Designing an antibody Fv against a YugN-like protein

The target is a YugN-like family protein from Paenibacillus, or possibly one domain of it. The site combines helical surface from both ends of the chain with neighboring strands and loops.

Target sequence: MIIDDSGLKGLQAELADLDESSEKLGFVRWQWEYYRATYDLKIEDQPNREDYFLRINTRAVEGKLENPSAVLAVEDVYIGRASFPHGLDYESPIPDAILKSAKQKLAALKQLLA

Starting Fv: VH: QVQLLESGAVLARPGTSVKISCKASGFTFLLYWIHWVKQRPGQGLEWIGGNNAGRGETMYDPKFQGRVTITADTSTSTVFMELSSLRSEDTAVYYCARMGARRDNYWGQGTLVTVSS VL: DIQMTQSPSSLSASVGDRVTITCKASQDIDKFLSWYQQKPEKAPKSLIYYADDLEDGVPSRFSGSGSGTDYTLTISSLQPEDFATYYCLQTASFPFTFGGGTKVEIK

The two are predicted to dock like this:
Amino acid sequence: MIIDDSGLKGLQAELADLDESSEKLGFVRWQWEYYRATYDLKIEDQPNREDYFLRINTRAVEGKLENPSAVLAVEDVYIGRASFPHGLDYESPIPDAILKSAKQKLAALKQLLA
Amino acid sequence: QVQLLESGAVLARPGTSVKISCKASGFTFLLYWIHWVKQRPGQGLEWIGGNNAGRGETMYDPKFQGRVTITADTSTSTVFMELSSLRSEDTAVYYCARMGARRDNYWGQGTLVTVSS
Amino acid sequence: DIQMTQSPSSLSASVGDRVTITCKASQDIDKFLSWYQQKPEKAPKSLIYYADDLEDGVPSRFSGSGSGTDYTLTISSLQPEDFATYYCLQTASFPFTFGGGTKVEIK
Repeated sequence: MIIDDSGLKGLQAELADLDESSEKLGFVRWQWEYYRATYDLKIEDQPNREDYFLRINTRAVEGKLENPSAVLAVEDVYIGRASFPHGLDYESPIPDAILKSAKQKLAALKQLLA
Repeated sequence: QVQLLESGAVLARPGTSVKISCKASGFTFLLYWIHWVKQRPGQGLEWIGGNNAGRGETMYDPKFQGRVTITADTSTSTVFMELSSLRSEDTAVYYCARMGARRDNYWGQGTLVTVSS
Repeated sequence: DIQMTQSPSSLSASVGDRVTITCKASQDIDKFLSWYQQKPEKAPKSLIYYADDLEDGVPSRFSGSGSGTDYTLTISSLQPEDFATYYCLQTASFPFTFGGGTKVEIK
């Protein structure tokens, strides 16, 4: 599921700032190339024993991700159900409570970077 | 090194307007909000508004809405604040600042605006 | 709007004393709070961001704490150069709001 009203799309920040701010909110950065990273937050639905991941996609618009001064732009924001061992299921419905929690974290990140 | 350099002191008459500037250097201008803060003599700090030139976003405190205009010139890395319909209570020092809940917050030196007949 | 109640409004203390300044928000601000020091006739200087993180170059005798609505700035051992007025600022929501300030005088 894409979160179209995240308020983050197009936001730019230096890698060091985005790492510090996202880590405070529980995100973990994943990187597999010099110009792209995702910031992932696990959201547990303990009553139903399901896990969801909130994923912020970013791309370097200046520099490479080995440089703390590289500038990342936020692209689309996704939320998906964890489908171990197959990755994320973006097609399954997201419970309203989980989506509300995700949007609260996105709003907090936007405000922290304000 | 980060600097926010404000324009010089202004003496103005009531009912007129003033436009003051804040030139940023030592950081990537388009990535940061620049805010304006008012401090009357012997008084506390009051947030006026802010601008993010990179996103084209501007916010104002409702108390100043309609009398203040905050703009930016990205080619000179400069933020402006224009305050109209000046009153005696607008006599204050006006600071520009990077401020917020993330690291590396900095303040300009302040611009004294004096409103007198 | 979020109201920030800062206390005390002023205090006097001796060099070496532990000084505590508090800010209370009218609603949960989730650590979106910063602390500033202002000396007479000078611009404010940033001390602490995100409630408890020290800015670079700030002496370790300064610390911040708190969560929710209640936040504290502590100076563990007051020095002569710490004579100043201290302000908190919430940045959880627009409009941003400052506390009323705390003037610290050294005897």

Every structure and binding outcome here is computed by a predictive model, and none is measured. Numbering runs sequentially along each chain, without an antibody scheme. Binder residues carry the label VH or VL, and unlabelled residues are the target's. Each design makes one or more swaps in the parent, the best design so far, and is compared with it.

Design 1. Is predicted binding lower or higher after VH Leu31Arg + VL Phe32Trp? Prediction: Much lower. In the parent, VH Leu31 in CDR-H1 rests against Gln12, Ala13, Glu14 and Val71, while VL Phe32 in CDR-L1 lies on Ala108, Gln111 and Leu112. The variant has no reliable placement on the target. Both replacements are larger and may crowd their surroundings, but their effects cannot be separated.

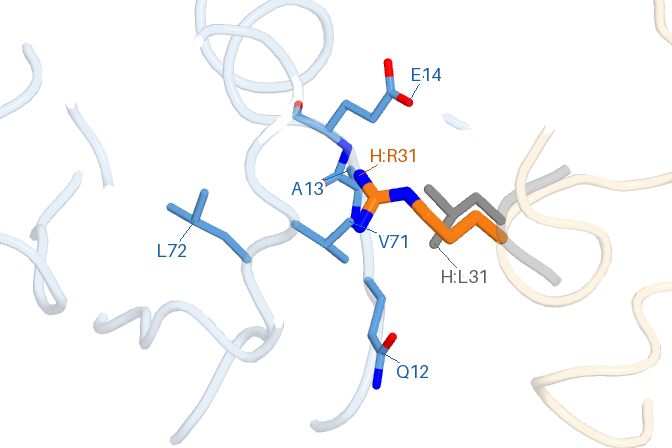
VH Leu31Arg, overlaid on the parent's pose near Gln12, Glu14 and Val71, with the old side chain gray, the new one orange and target residues blue. In every panel, a dashed line is a polar contact in that particular model; the text goes by what most predictions agree on, which may be fewer bonds.

Design 2. Does VH Ala101Arg + VL Asp53Ser leave predicted affinity intact? Prediction: No, it drops sharply. VH Ala101 in CDR-H3 only grazes Leu112, and VL Asp53 in CDR-L2 forms a salt bridge with Lys24, despite lying near the like-charged Glu20. The swaps put a long cation beside a hydrophobic residue and remove the bridging charge. Either could hurt, and no dependable pose emerges to tell which.

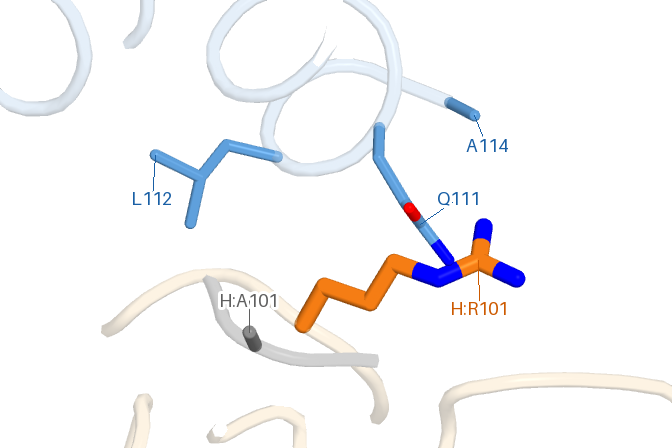
VH Ala101Arg with Gln111, Leu112 and Ala114.

Design 3. How is predicted binding affected by VH Leu31Gly + VL Phe94Asp? Prediction: Hardly at all. VH Gly31 gives up the leucine's packing and just brushes Gln12, while VL position 94 in CDR-L3 stays in marginal contact with Gln111. New contacts may compensate: VH Thr28 meets Val71, VH Arg55 hydrogen-bonds to the Lys9 backbone, and VL Tyr49 leans on Glu20. The parent is kept.

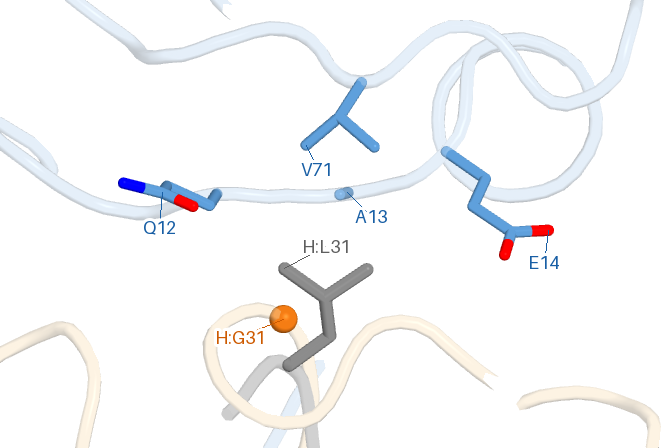
VH Leu31Gly with Gln12, Ala13, Glu14 and Val71.

Design 4. Is VL Tyr50Asp expected to increase affinity? Prediction: No, a large decrease is expected. The ring of VL Tyr50 in CDR-L2 lies against Lys24 and Leu112. An acid might seem a natural partner for lysine, yet the model cannot settle on a complex. The position probably needs nonpolar surface to cover the leucine and the lysine's hydrocarbon stem, which a short carboxylate cannot supply.

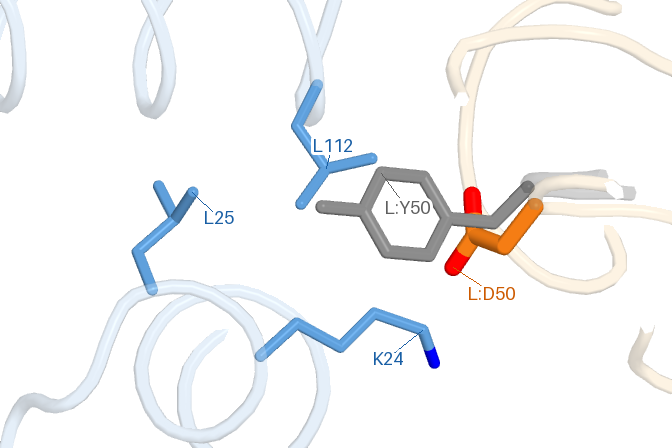
VL Tyr50Asp, overlaid on the parent's pose near Lys24, Leu25 and Leu112.

Design 5. With VH Leu31Trp + VL Tyr49Leu, would the modelled binder hold the target more firmly? Prediction: No, far less firmly. VL Tyr49, a framework residue, hydrogen-bonds to Glu20, which a leucine side chain cannot do. Tryptophan at VH 31 may also be too bulky for the strand surface around Gln12 and Val71. With no trustworthy pose, both explanations remain inferences.

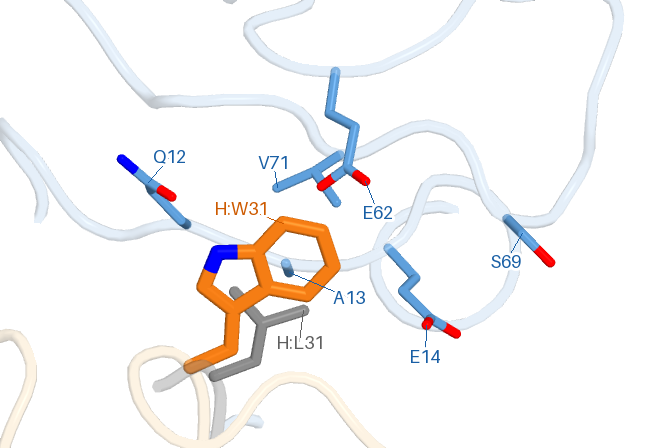
VH Leu31Trp, overlaid on the parent's pose near Gln12, Glu14, Glu62 and Val71.

Design 6. What verdict describes the predicted binding consequence of VL Phe32Tyr + VL Tyr50Arg? Prediction: Decline, and a steep one. Both original rings pack against Leu112. Adding a hydroxyl to the first and replacing the second with a cation near Lys24 makes this patch more polar, which plausibly suits it poorly. The variant's placement is uncertain, and neither swap can be blamed individually.

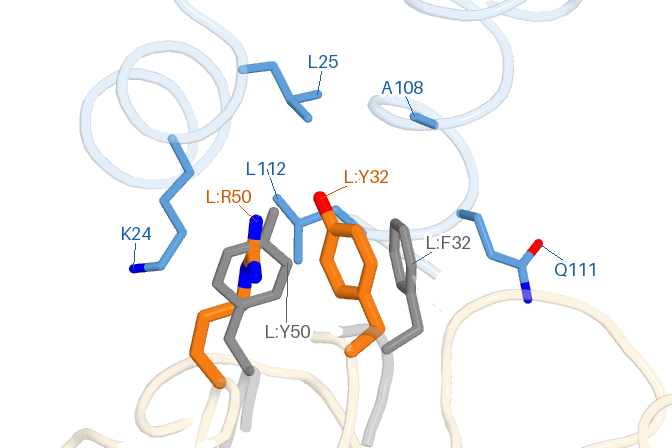
VL Phe32Tyr + VL Tyr50Arg, overlaid on the parent's pose near Lys24, Ala108, Gln111 and Leu112.

Design 7. Does predicted binding go down or up after VL Phe32Arg? Prediction: Down. The phenylalanine covers Ala108, Gln111 and Leu112 on the final helix, and with arginine there the model finds no convincing arrangement. This lone swap suggests that a flexible, charged side chain is a poor substitute for a nonpolar ring on that surface.

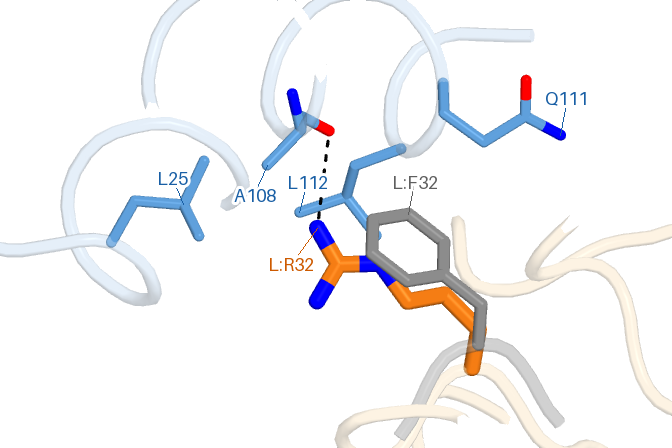
VL Phe32Arg with Leu25, Ala108, Gln111 and Leu112.

Design 8. Is predicted affinity unchanged by VH Trp33Tyr + VL Phe96Trp? Prediction: No, it increases. VH Tyr33 in CDR-H1 packs on Ala114, as the tryptophan did. In CDR-L3, VL Trp96 keeps the phenylalanine's faint contact with Gln111 and also reaches Ala114. VH Ala101 and VH Arg102 now press against Leu112, and the arginine hydrogen-bonds to its backbone. A closer fit around the helix end may explain the gain. Both swaps enter the new parent.

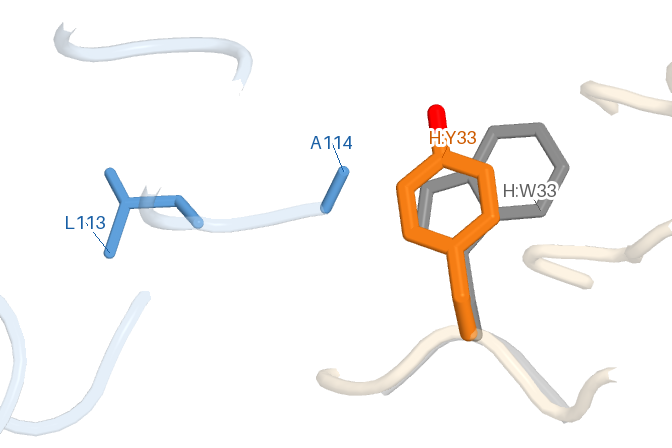
VH Trp33Tyr with Leu113 and Ala114.

Design 9. How does VH Thr28Arg affect predicted binding? Prediction: Positively. The threonine in CDR-H1 hardly reaches Glu14. Arginine forms salt bridges with Glu14 and Glu62, hydrogen-bonds to the Ser69 backbone and lies against Val71. Its length and positive tip appear well matched to this acidic patch, outweighing the loss of VH Arg103's packing on Glu20. This design becomes the parent.

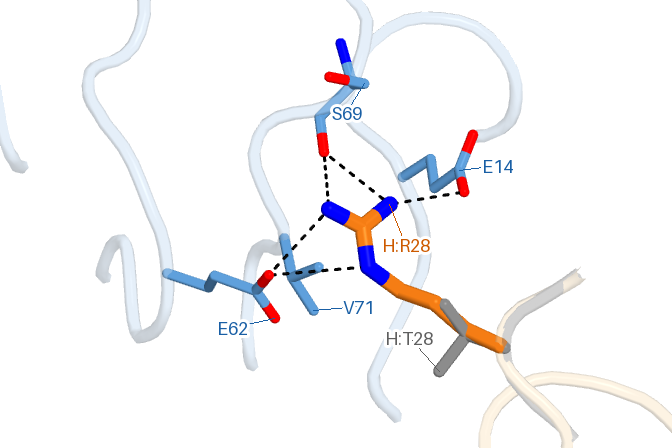
VH Thr28Arg with Glu14, Glu62, Ser69 and Val71.

Design 10. Is VH Leu31Ser + VH Tyr33Arg expected to raise affinity? Prediction: No, a large fall is expected. The parent's VH Leu31 contacts Gln12 and Val71, and VH Tyr33 covers Ala114, but the variant cannot be placed with confidence. Since glycine at VH 31 is tolerated in design 3, losing the ring at VH 33 is the likelier cause, though this pairing cannot establish it.

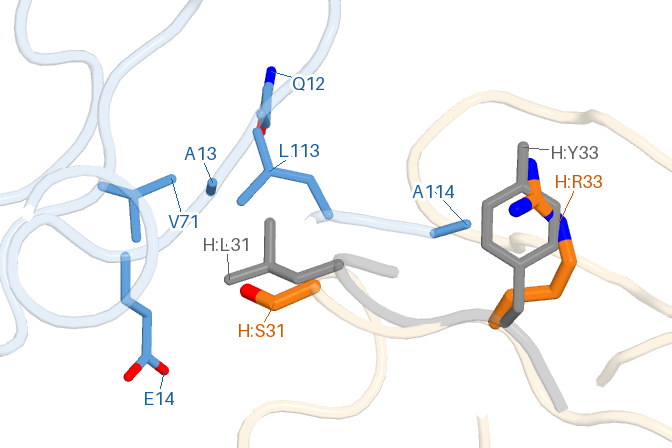
VH Leu31Ser + VH Tyr33Arg with Gln12, Val71, Leu113 and Ala114.

Design 11. Would VH Arg28His + VL Tyr49Lys give a firmer modelled grip? Prediction: No, a weaker one. The shorter, mostly neutral histidine offers only a hydrogen bond to Glu62 in place of the arginine's network. VL Lys49 trades a hydrogen bond to Glu20 for a salt bridge but sits near Lys24, where repulsion may offset it. VH Arg55 and VH Arg102 also lose backbone bonds to Gly7 and Leu112, and new contacts elsewhere apparently fall short of compensating.

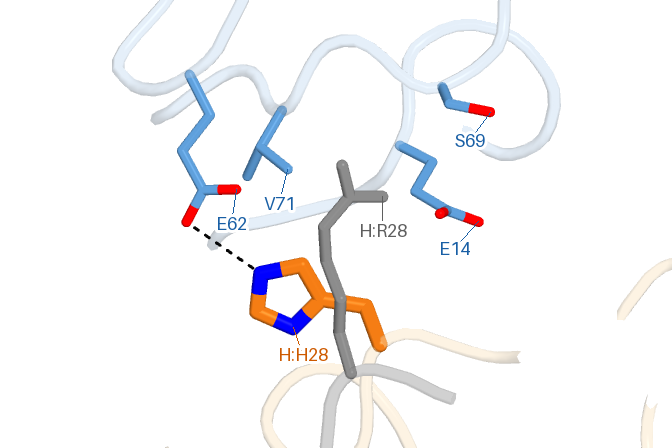
VH Arg28His with Glu14, Glu62, Ser69 and Val71.

Design 12. What does VL Tyr50Phe + VL Asp53Arg do to predicted binding? Prediction: Decline. VL Phe50 preserves the packing on Lys24 and Leu112, while VL Arg53 pairs with Glu23 in place of the aspartate's bridge to Lys24. The visible change is at VL 53, suggesting that the new ion pair is worth less than the old, although the missing hydroxyl could also matter.

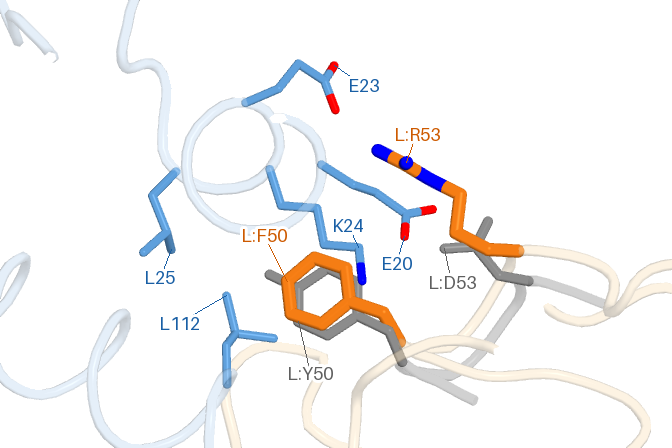
VL Tyr50Phe + VL Asp53Arg with Glu20, Glu23, Lys24 and Leu112.

Design 13. Is predicted binding lower or higher after VH Tyr33Trp + VL Thr91Ser? Prediction: Higher. The restored tryptophan still packs on Ala114, and VL Ser91 in CDR-L3 keeps the threonine's backbone hydrogen bond to Gln111. VH Arg103 regains contact with Glu20, while VH Arg102 loses its bond to the Leu112 backbone. These shifts do not clearly explain the gain. Both swaps are carried into the new parent.

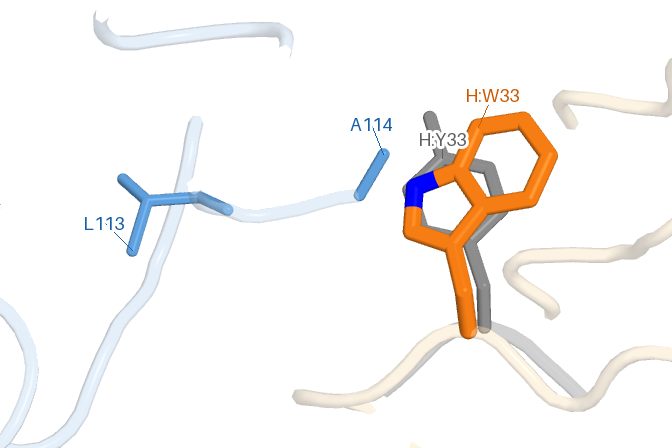
VH Tyr33Trp with Leu113 and Ala114.

Design 14. Does VH Arg55Phe + VL Tyr50Leu leave predicted affinity intact? Prediction: Yes, essentially. In CDR-H2, phenylalanine gives up the arginine's bond to the Gly7 backbone but packs on Gly10 and Leu11 and removes a positive charge near Lys110. VL Leu50 keeps contact with Lys24 and loses Leu112. Gln111 hydrogen-bonds to VL Trp96 instead of VL Ser91. Gains and losses seem to cancel, and the parent stays.

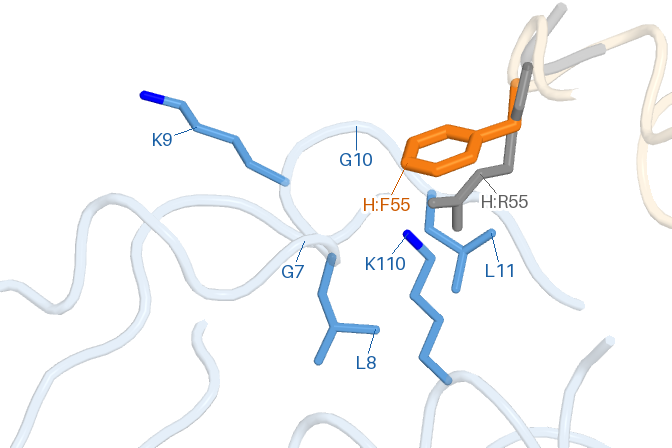
VH Arg55Phe with Gly7, Gly10, Leu11 and Lys110.

Design 15. How is predicted binding affected by VH Arg28Thr + VL Trp96Phe? Prediction: Negatively. Both positions revert to their starting residues. Threonine surrenders the salt bridges and scarcely meets Glu14, while phenylalanine only skims Gln111 and Ala114, where tryptophan packed on the latter. VH Tyr32 shifts its hydrogen bond from Asp17 to Glu14, and VL Phe94 reaches Ala114. Design 9 suggests that losing the arginine accounts for at least part of the drop.

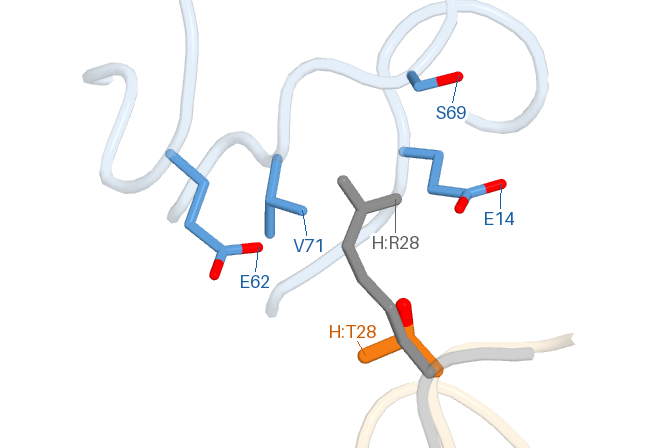
VH Arg28Thr with Glu14, Glu62, Ser69 and Val71.

Design 16. Should VL Tyr49Asp + VL Phe94Leu increase affinity? Prediction: No, a large decrease is expected. VL Asp49 bridges to Lys24 but gives up the tyrosine's hydrogen bond and packing with Glu20. VL Leu94 makes no lasting contact, whereas this parent's phenylalanine rests on Gln111. The new salt bridge seems a poor return for losing both rings.

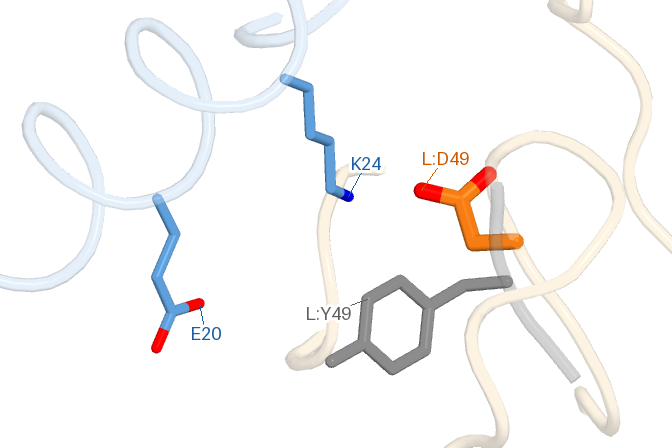
VL Tyr49Asp with Glu20 and Lys24.

Design 17. Carrying VH Trp33Glu + VL Tyr49Lys, would the modelled binder hold on more firmly? Prediction: No, much less firmly. VH Glu33 still touches Ala114, but with a carboxylate replacing a broad ring. VL Lys49 lies near the like-charged Lys24, this time without bridging to Glu20. Despite some new contacts, VH Arg103 leaves Glu20, VL Trp96 stops packing on Ala114, and Gln111's bond moves from VL Ser91 to VL Ala92. Either new charge could be responsible.

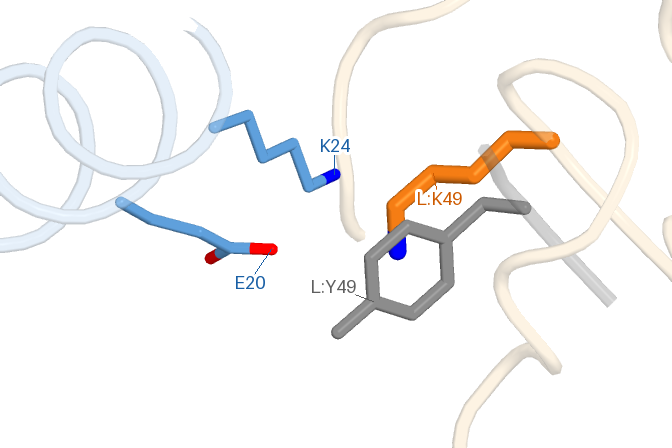
VL Tyr49Lys with Glu20 and Lys24.

Design 18. What verdict sums up the predicted effect of VH Ala101Met on binding? Prediction: Decline. Methionine packs on Leu112, which the alanine only grazes. However, the neighboring contacts shift: VH Arg102 now touches Asp17, and VH Arg103 loses Glu20. The extra bulk may displace CDR-H3, costing more than the added hydrophobic contact returns.

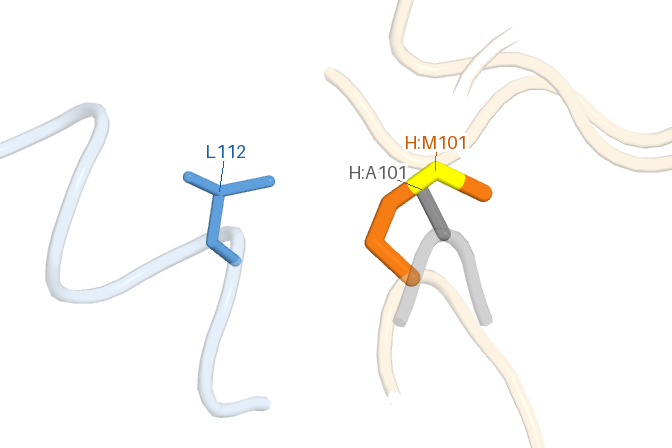
VH Ala101Met with Leu112.

The best overall is design 13, which differs from the start by VH Thr28Arg + VL Thr91Ser + VL Phe96Trp. Its predicted binding is far better than the starting Fv's, and its interface is modelled with confidence.

Final Fv: VH: QVQLLESGAVLARPGTSVKISCKASGFRFLLYWIHWVKQRPGQGLEWIGGNNAGRGETMYDPKFQGRVTITADTSTSTVFMELSSLRSEDTAVYYCARMGARRDNYWGQGTLVTVSS VL: DIQMTQSPSSLSASVGDRVTITCKASQDIDKFLSWYQQKPEKAPKSLIYYADDLEDGVPSRFSGSGSGTDYTLTISSLQPEDFATYYCLQSASFPWTFGGGTKVEIK

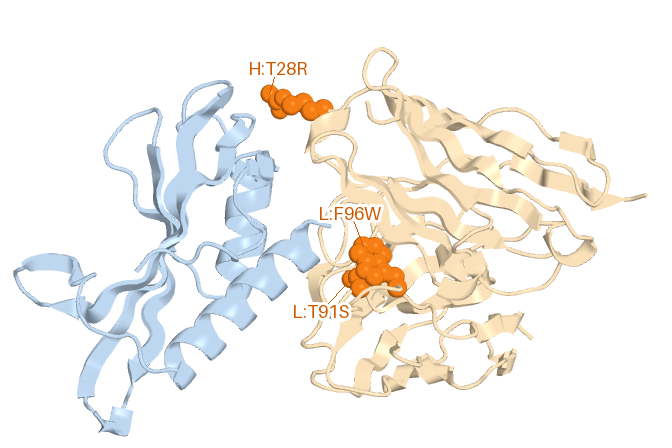
The final complex, with the target pale blue, the binder pale orange and side chains that differ from the start as orange spheres.

What does this target want? The predictions favor a long, positive side chain at VH 28 to reach Glu14 and Glu62, the one gain traced to a single swap. Around the final helix they favor nonpolar cover: phenylalanine at VL 32, tyrosine at VL 50, and an aromatic ring at VH 33 over Ala114. Leucine at VL 50 is tolerated in one pairing. VL Trp96 and VL Ser91 belong to the best combination, though neither is tested alone.

Along the helix bearing Glu20 and Lys24, the predictions favor keeping VL Tyr49 and VL Asp53, with the caution that their replacements always come with another swap. The final model also holds Asp17 through VH Tyr32, Lys110 through VH Glu57, and the Leu113 backbone through VH Arg102. VH 31, VH 55 and VL 94 each accept a substitution in some setting.

The predictions argue against bulk at VH 101, against charge at VL 32 and VL 50, and, less certainly, against charge at VH 33 and VL 49. A new salt bridge or hydrophobic contact appears to help only when it outweighs the contacts it displaces.